# Side-chain choices in a minibinder for an ESAT-6-like protein

The target, an ESAT-6-like protein: MSFEVDAERVQSAATATAGTSRNLVSESDTMLRNLLALQECWRGSAAQNFQAVINQWESAQKQLMESLNSIHGALNTAARQYSEVEAANSRLFAP

The starting minibinder, 64 residues long: SGVKQLALDLVEEAREKVGGKRGTILNSARRVVESFPDDDRMSPVQRKMAEIAIALARLLLASA

Modelled complex:
Amino acid sequence: MSFEVDAERVQSAATATAGTSRNLVSESDTMLRNLLALQECWRGSAAQNFQAVINQWESAQKQLMESLNSIHGALNTAARQYSEVEAANSRLFAP
Amino acid sequence: SGVKQLALDLVEEAREKVGGKRGTILNSARRVVESFPDDDRMSPVQRKMAEIAIALARLLLASA
Repeated sequence: MSFEVDAERVQSAATATAGTSRNLVSESDTMLRNLLALQECWRGSAAQNFQAVINQWESAQKQLMESLNSIHGALNTAARQYSEVEAANSRLFAP
Repeated sequence: SGVKQLALDLVEEAREKVGGKRGTILNSARRVVESFPDDDRMSPVQRKMAEIAIALARLLLASA
């Protein structure tokens, strides 16, 4: 039934999203570490401007993490709900 | 061209003018922005991060 196919597609999307999310988080963390390492090289108003960039990146990264976690959770919940309906249907129509 | 391509262009321009640790951070910024979808599918957070990369590139160009 097409409902069963939809559950598989939702689970595959959740798995792919999780992998893409881990890669993006890793690259974003690397950038934050590099920004912090470079922070020591600035003085005066340039240091303040650079600190603003660091603060903005850290904030955006946190928001990105929260968004990806929310999407991942929603996809996993949807996949679970489809599987539960499929299992219930199988029990109703089993020989 | 959109925010994604502007960010990539400015990061590359800045990278041509700076080296060392500044170049390393610009490479990191490029890798992050390259991973984002095109502007019509970019999330608000991804767009914000691309804008931050633009600001970073401009700051480094002004300091070069």

The target's site is mostly helical. It offers nonpolar side chains, including Leu24, Met31, Leu35, Leu38, Phe50, Trp57 and Leu64, alongside polar ones such as Glu27 and Asn34, while a loop supplies Trp42. The binder meets this surface with helix 2, helix 3 and the loop between them.

Every structure and outcome here is computed, and none comes from measurement. Each mutant is compared with the parent sequence, meaning the best design up to that point.

## Along binder helices 2 and 3

If L60K were made, would binding to the target suffer?

Prediction: Yes, binding would suffer. Leu60, in binder helix 3, rests against target Trp42, and with lysine there the complex cannot be modelled reliably. A charged side chain is probably a poor substitute for leucine beside this aromatic ring.

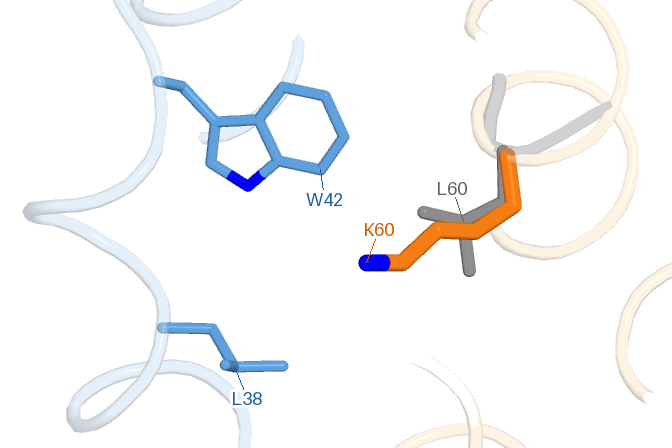
L60K near target Leu38 and Trp42, with the old side chain gray, the new one orange and target residues blue. Here and below, any dashes link polar atoms that lie close in one sampled model; the text counts only contacts that most of the models share.

How does R31Y change affinity for the target?

Prediction: It probably raises it a great deal. Arg31, in binder helix 2, forms a salt bridge with target Glu27. Tyrosine gives up the charge pair but still lies against Glu27, reaches target Leu24 and Asn23, and hydrogen-bonds to the latter. This broader coverage may explain the gain. Nearby, binder Ser28 switches its hydrogen bond from target Asn34 to Glu27. R31Y enters the parent sequence.

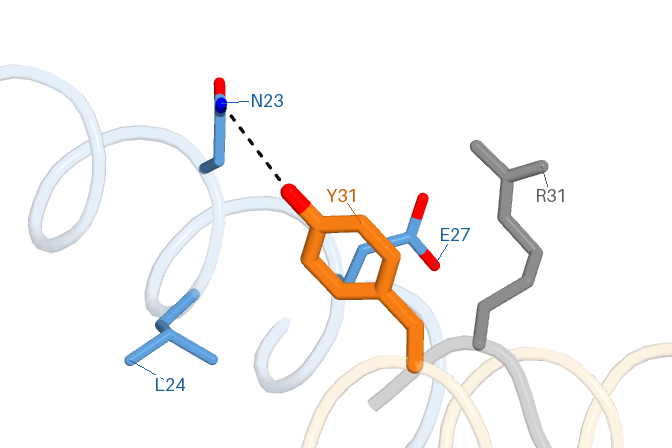
R31Y with target Asn23, Leu24 and Glu27.

Will I52V let the binder engage the target more strongly?

Prediction: No, less strongly. Both side chains reach from helix 3 to target Gln56 and Trp57, but valine is one carbon smaller and may fill the space less snugly. Contacts also shift elsewhere, and binder Tyr31 loses its hydrogen bond to target Asn23.

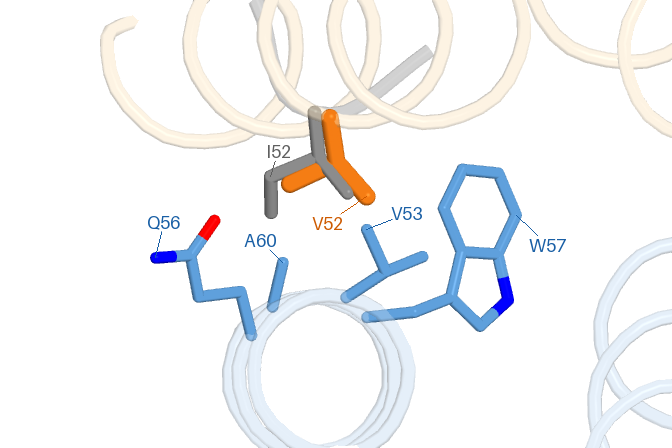
I52V with target Val53, Gln56, Trp57 and Ala60.

## The start of helix 2 and both ends of helix 3

Should the K21Y+I25L mutant be considered a downgrade from the parent sequence?

Prediction: Yes, a severe downgrade. In the parent's helix 2, Lys21 touches target Asn34 and Ala37, while Ile25 sits against target Asn34, Leu35 and Leu38. The mutant yields no trustworthy bound structure. A bulky tyrosine might crowd the target helix, but this pair alone cannot show which change is responsible.

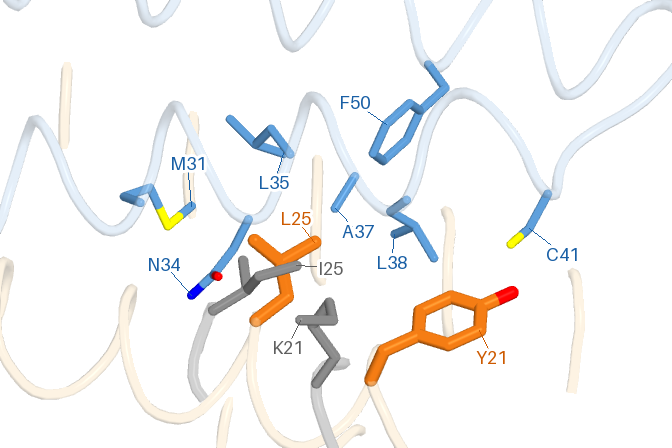
K21Y+I25L with target Asn34, Leu35, Ala37 and Leu38.

Gain, loss or no change from T24S?

Prediction: Loss. Binder Thr24 only grazes target Asn34 from helix 2, and serine, lacking its methyl group, makes no lasting contact with the target. So small a difference in contacts does not readily explain the result.

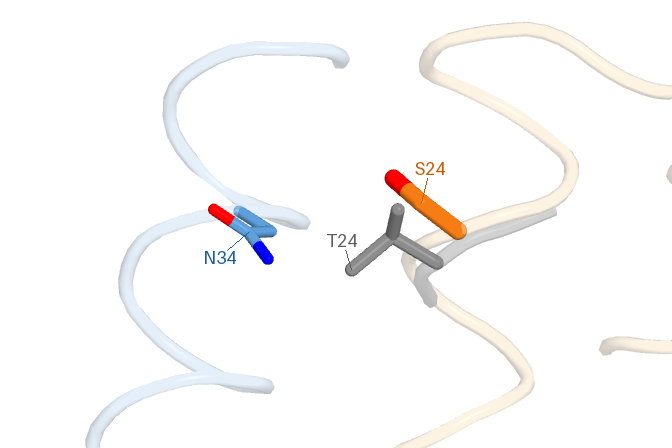
T24S beside target Asn34.

Does R22P+V45T weaken the interaction between the binder and the target?

Prediction: Yes, it weakens it sharply. Binder Arg22 brushes target Leu38 and Trp42, whereas proline settles against Leu38. In helix 3, Val45 contacts target Ala60, Gln63 and Leu64; threonine drops Ala60 and adds a hydrogen bond to Gln63. Proline may strain helix 2, and a hydroxyl may be costly to bury at position 45, but the two effects are not separated.

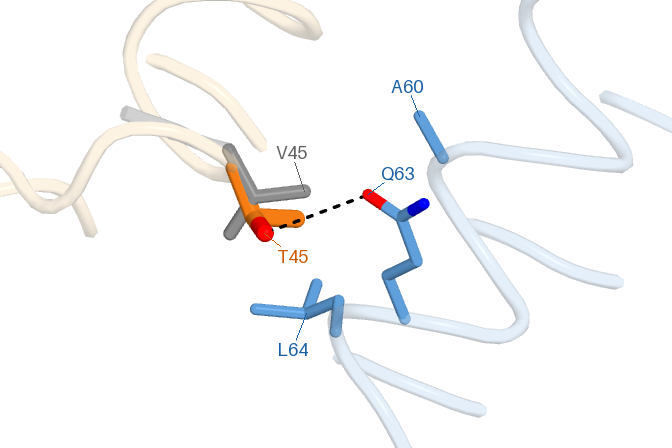
V45T with target Ala60, Gln63 and Leu64.

If L60A were made, would binding suffer?

Prediction: Yes, it would suffer badly. In this parent, binder Leu60 meets target Trp42 and Phe50, and the alanine mutant has no dependable placement on the target. Alanine adds no charge and suits a helix, so the likely problem is the missing nonpolar bulk.

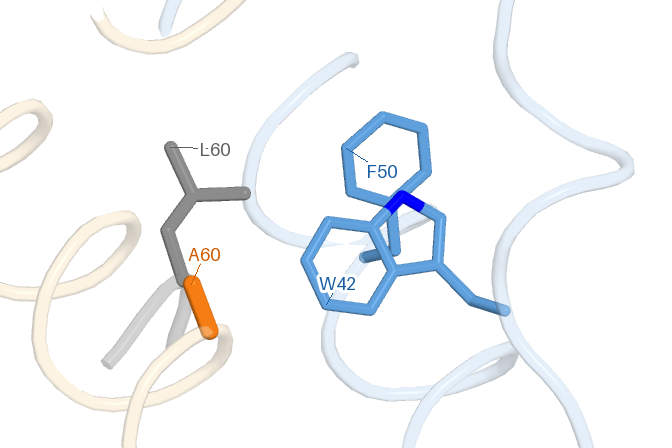
L60A with target Trp42 and Phe50.

How does I25L+S63N change affinity for the target?

Prediction: It probably raises it. Binder Leu25 keeps isoleucine's contacts with target Asn34, Leu35 and Leu38 and also reaches Phe50. At the end of helix 3, Asn63 leans on target Trp42, which serine hardly reaches. Binder Ser28 also returns its hydrogen bond to target Asn34. Either change could supply the gain, and both are carried forward. That leucine is accepted here casts suspicion on the tyrosine in K21Y+I25L.

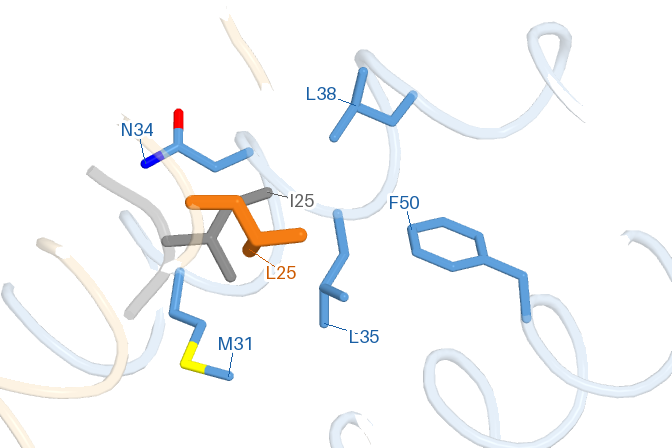
I25L with target Asn34, Leu35, Leu38 and Phe50.

## The binder's loop and its neighbors

Will F36E+M49Q let the binder engage the target more strongly?

Prediction: No, far less strongly. Phe36 in the binder's loop covers target Leu24, and Met49 in helix 3 lies along target Trp57, Ala60, Gln61 and Leu64. No reliable complex emerges for the mutant. Both changes put polar groups against largely nonpolar surface, which probably offers little in return for the water they must shed.

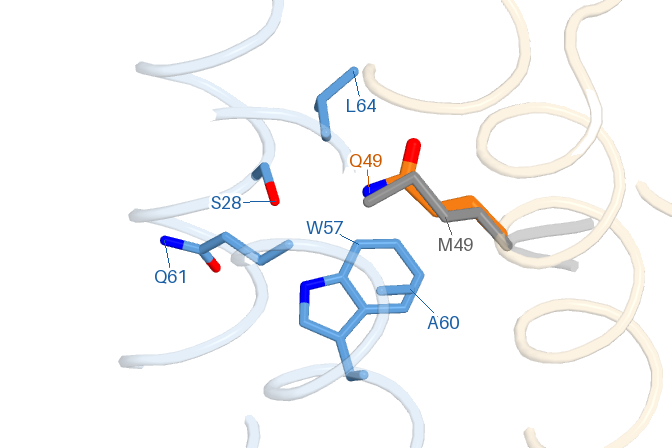
M49Q with target Trp57, Ala60, Gln61 and Leu64.

Should V32L count as a downgrade from the parent sequence?

Prediction: No, it is essentially a lateral move. Valine and leucine both contact target Glu27 and Trp57 from helix 2. The position seems to have room for an extra carbon without profiting from it, and the parent keeps valine.

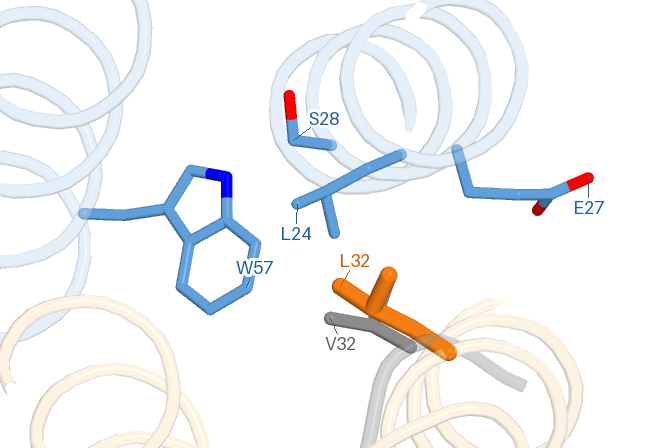
V32L with target Leu24, Glu27, Ser28 and Trp57.

Gain, loss or no change from Y31R+F36L?

Prediction: Gain. In this parent, binder Tyr31 only skims target Glu27, and restoring arginine brings back the salt bridge. In the loop, Leu36 takes over phenylalanine's contact with target Leu24, while binder Val32 gains a contact with target Met31. The best residue at position 31 may depend on its surroundings, or F36L may outweigh a cost of the reversal. Both changes enter the parent sequence.

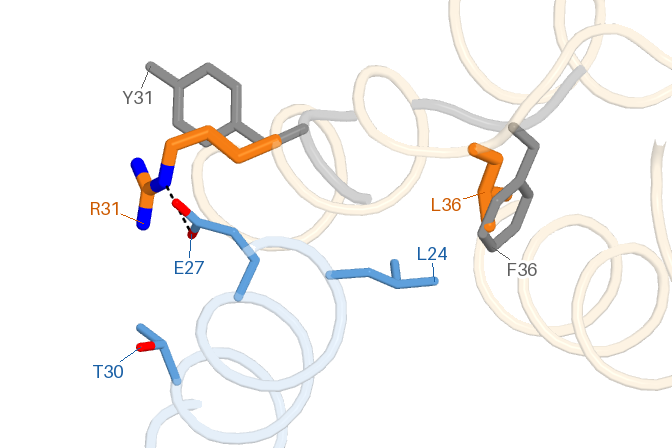
Y31R+F36L with target Leu24, Glu27 and Thr30.

## Across the target's nonpolar face

Does L56R+L60R weaken the interaction with the target?

Prediction: Yes, it weakens it greatly. In helix 3, Leu56 nestles against target Leu35, Phe50 and Val53, and Leu60 meets target Trp42 one turn later. The mutant cannot be placed on the target with confidence. Two long, charged side chains are probably hard to accommodate on this hydrophobic patch.

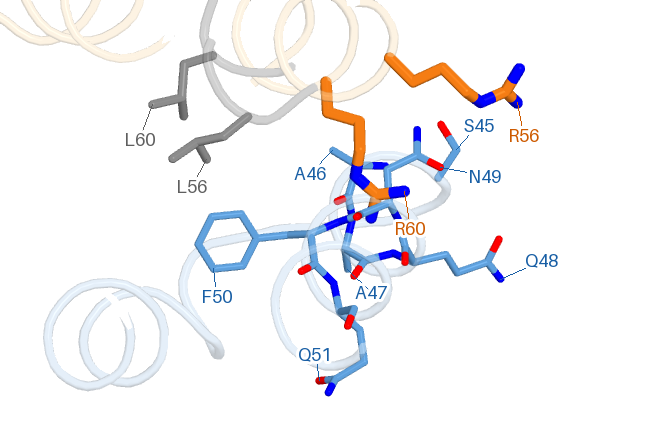
L56R+L60R laid onto the parent's pose, with target residues Ser45 through Gln51.

If L25Y+L36Y were made, would binding to the target suffer?

Prediction: Yes, it would suffer heavily. Binder Leu25 fits among target Asn34, Leu35, Leu38 and Phe50, and binder Leu36 touches target Leu24. With two tyrosines, the bound arrangement becomes uncertain. Crowding at position 25 is a plausible cause, since position 36 holds an aromatic ring in earlier parents, but neither change is tested alone.

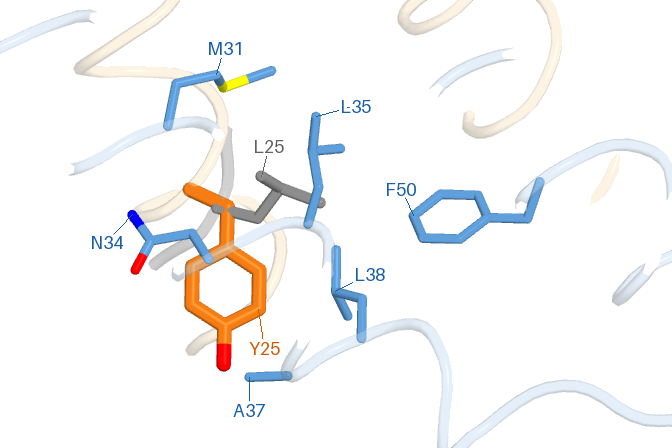
L25Y with target Asn34, Leu35, Leu38 and Phe50.

How does R22L+S28L change affinity for the target?

Prediction: It probably lowers it steeply. In helix 2, Arg22 now rests on target Trp42, whereas leucine makes only glancing contact with that ring and target Leu38. Binder Ser28 touches target Met31 and hydrogen-bonds to Asn34; its replacement spreads over target Thr30, Met31 and Asn34 but cannot make that bond. The looser tryptophan contact, the missing bond or the added bulk could each contribute.

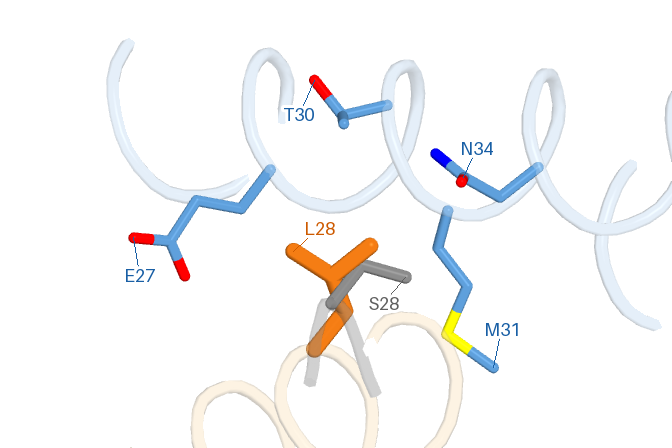
S28L with target Glu27, Thr30, Met31 and Asn34.

Will Q46A+L60I let the binder engage the target more strongly?

Prediction: No, about as strongly. Gln46 in helix 3 scarcely reaches target Leu24, so alanine has little contact to lose. Binder Ile60 stays against target Trp42, apparently supplying the nonpolar bulk that alanine and lysine fail to match. Neither change is kept.

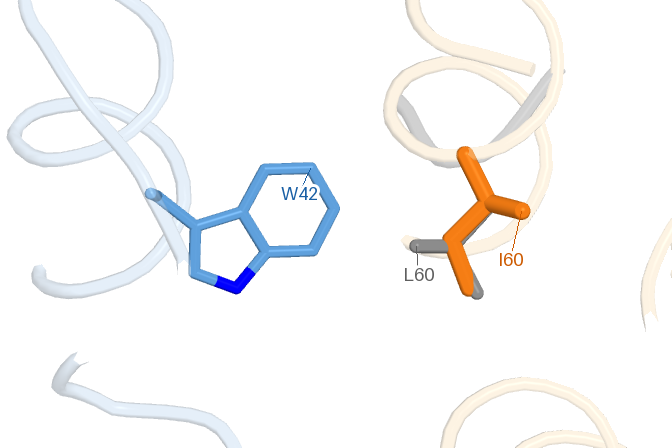
L60I beside target Trp42.

Is the N63F mutant a downgrade from the parent sequence?

Prediction: No, the two are roughly level. At the tip of helix 3, phenylalanine retains asparagine's contact with target Trp42 and adds target Ala46. The extra contact brings no clear benefit, perhaps because it lies at the rim of the site. The binder keeps Asn63.

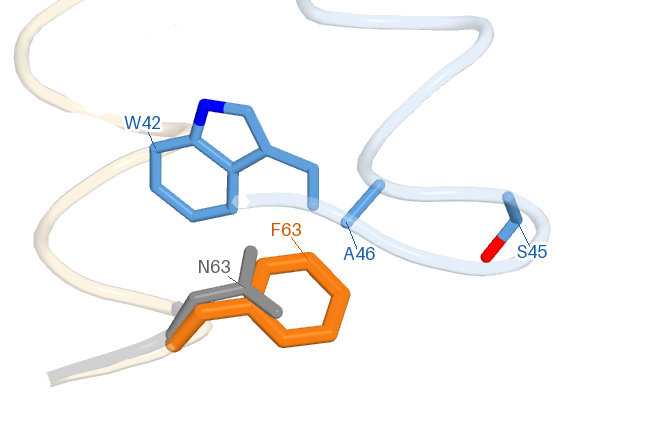
N63F with target Trp42, Ser45 and Ala46.

Gain, loss or no change from L25A+V45T?

Prediction: Loss. Shortening binder Leu25 to alanine removes the contact with target Phe50 and leaves only faint ones with Asn34, Leu35 and Leu38. Binder Thr45 keeps valine's contacts with target Ala60, Gln63 and Leu64, while binder Arg22 slips from target Trp42 to Leu38. An underfilled space at position 25 is a likely cause, though threonine's polarity may also matter.

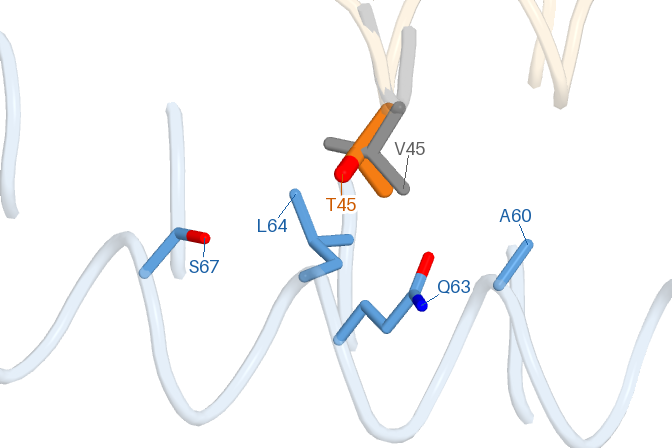
V45T with target Ala60, Gln63, Leu64 and Ser67.

## The whole interface

The best design overall comes from the Y31R+F36L mutant: SGVKQLALDLVEEAREKVGGKRGTLLNSARRVVESLPDDDRMSPVQRKMAEIAIALARLLLANA

It differs from the start by I25L+F36L+S63N, since position 31 has returned to arginine. It is predicted to bind far better than the start, and its interface is modelled with confidence.

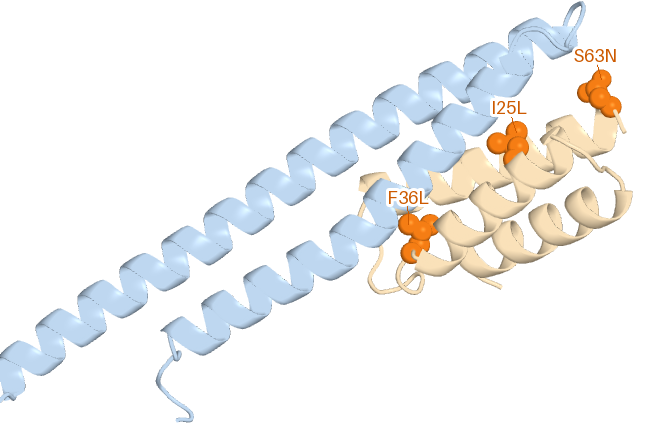
The final complex, with the target pale blue, the binder pale orange and side chains that differ from the start as orange spheres.

What does this target want from a binder? The predictions favor a nonpolar face built from medium-sized side chains. Binder Leu25 and Leu56 share target Leu35 and Phe50, while leucine or isoleucine at position 60 meets target Trp42. Against target Trp57, they favor isoleucine over valine at position 52, accept valine or leucine at 32 and retain methionine at 49. Binder Leu36 and Val45 cover target Leu24 and Leu64, respectively.

Around that face, the favored design pairs binder Ser28 with target Asn34, lays binder Arg22 on target Trp42 and bridges binder Arg31 to target Glu27, although tyrosine at 31 does much better in the starting background. Position 63 takes asparagine or phenylalanine about equally.

The predictions argue against lysine or alanine at position 60 and against trimming binder Thr24 or Ile52. On the evidence of paired changes only, they also disfavor charged or polar replacements at 36, 45, 49 and 56, tyrosine at 21, proline or leucine at 22, alanine or tyrosine at 25, and leucine at 28.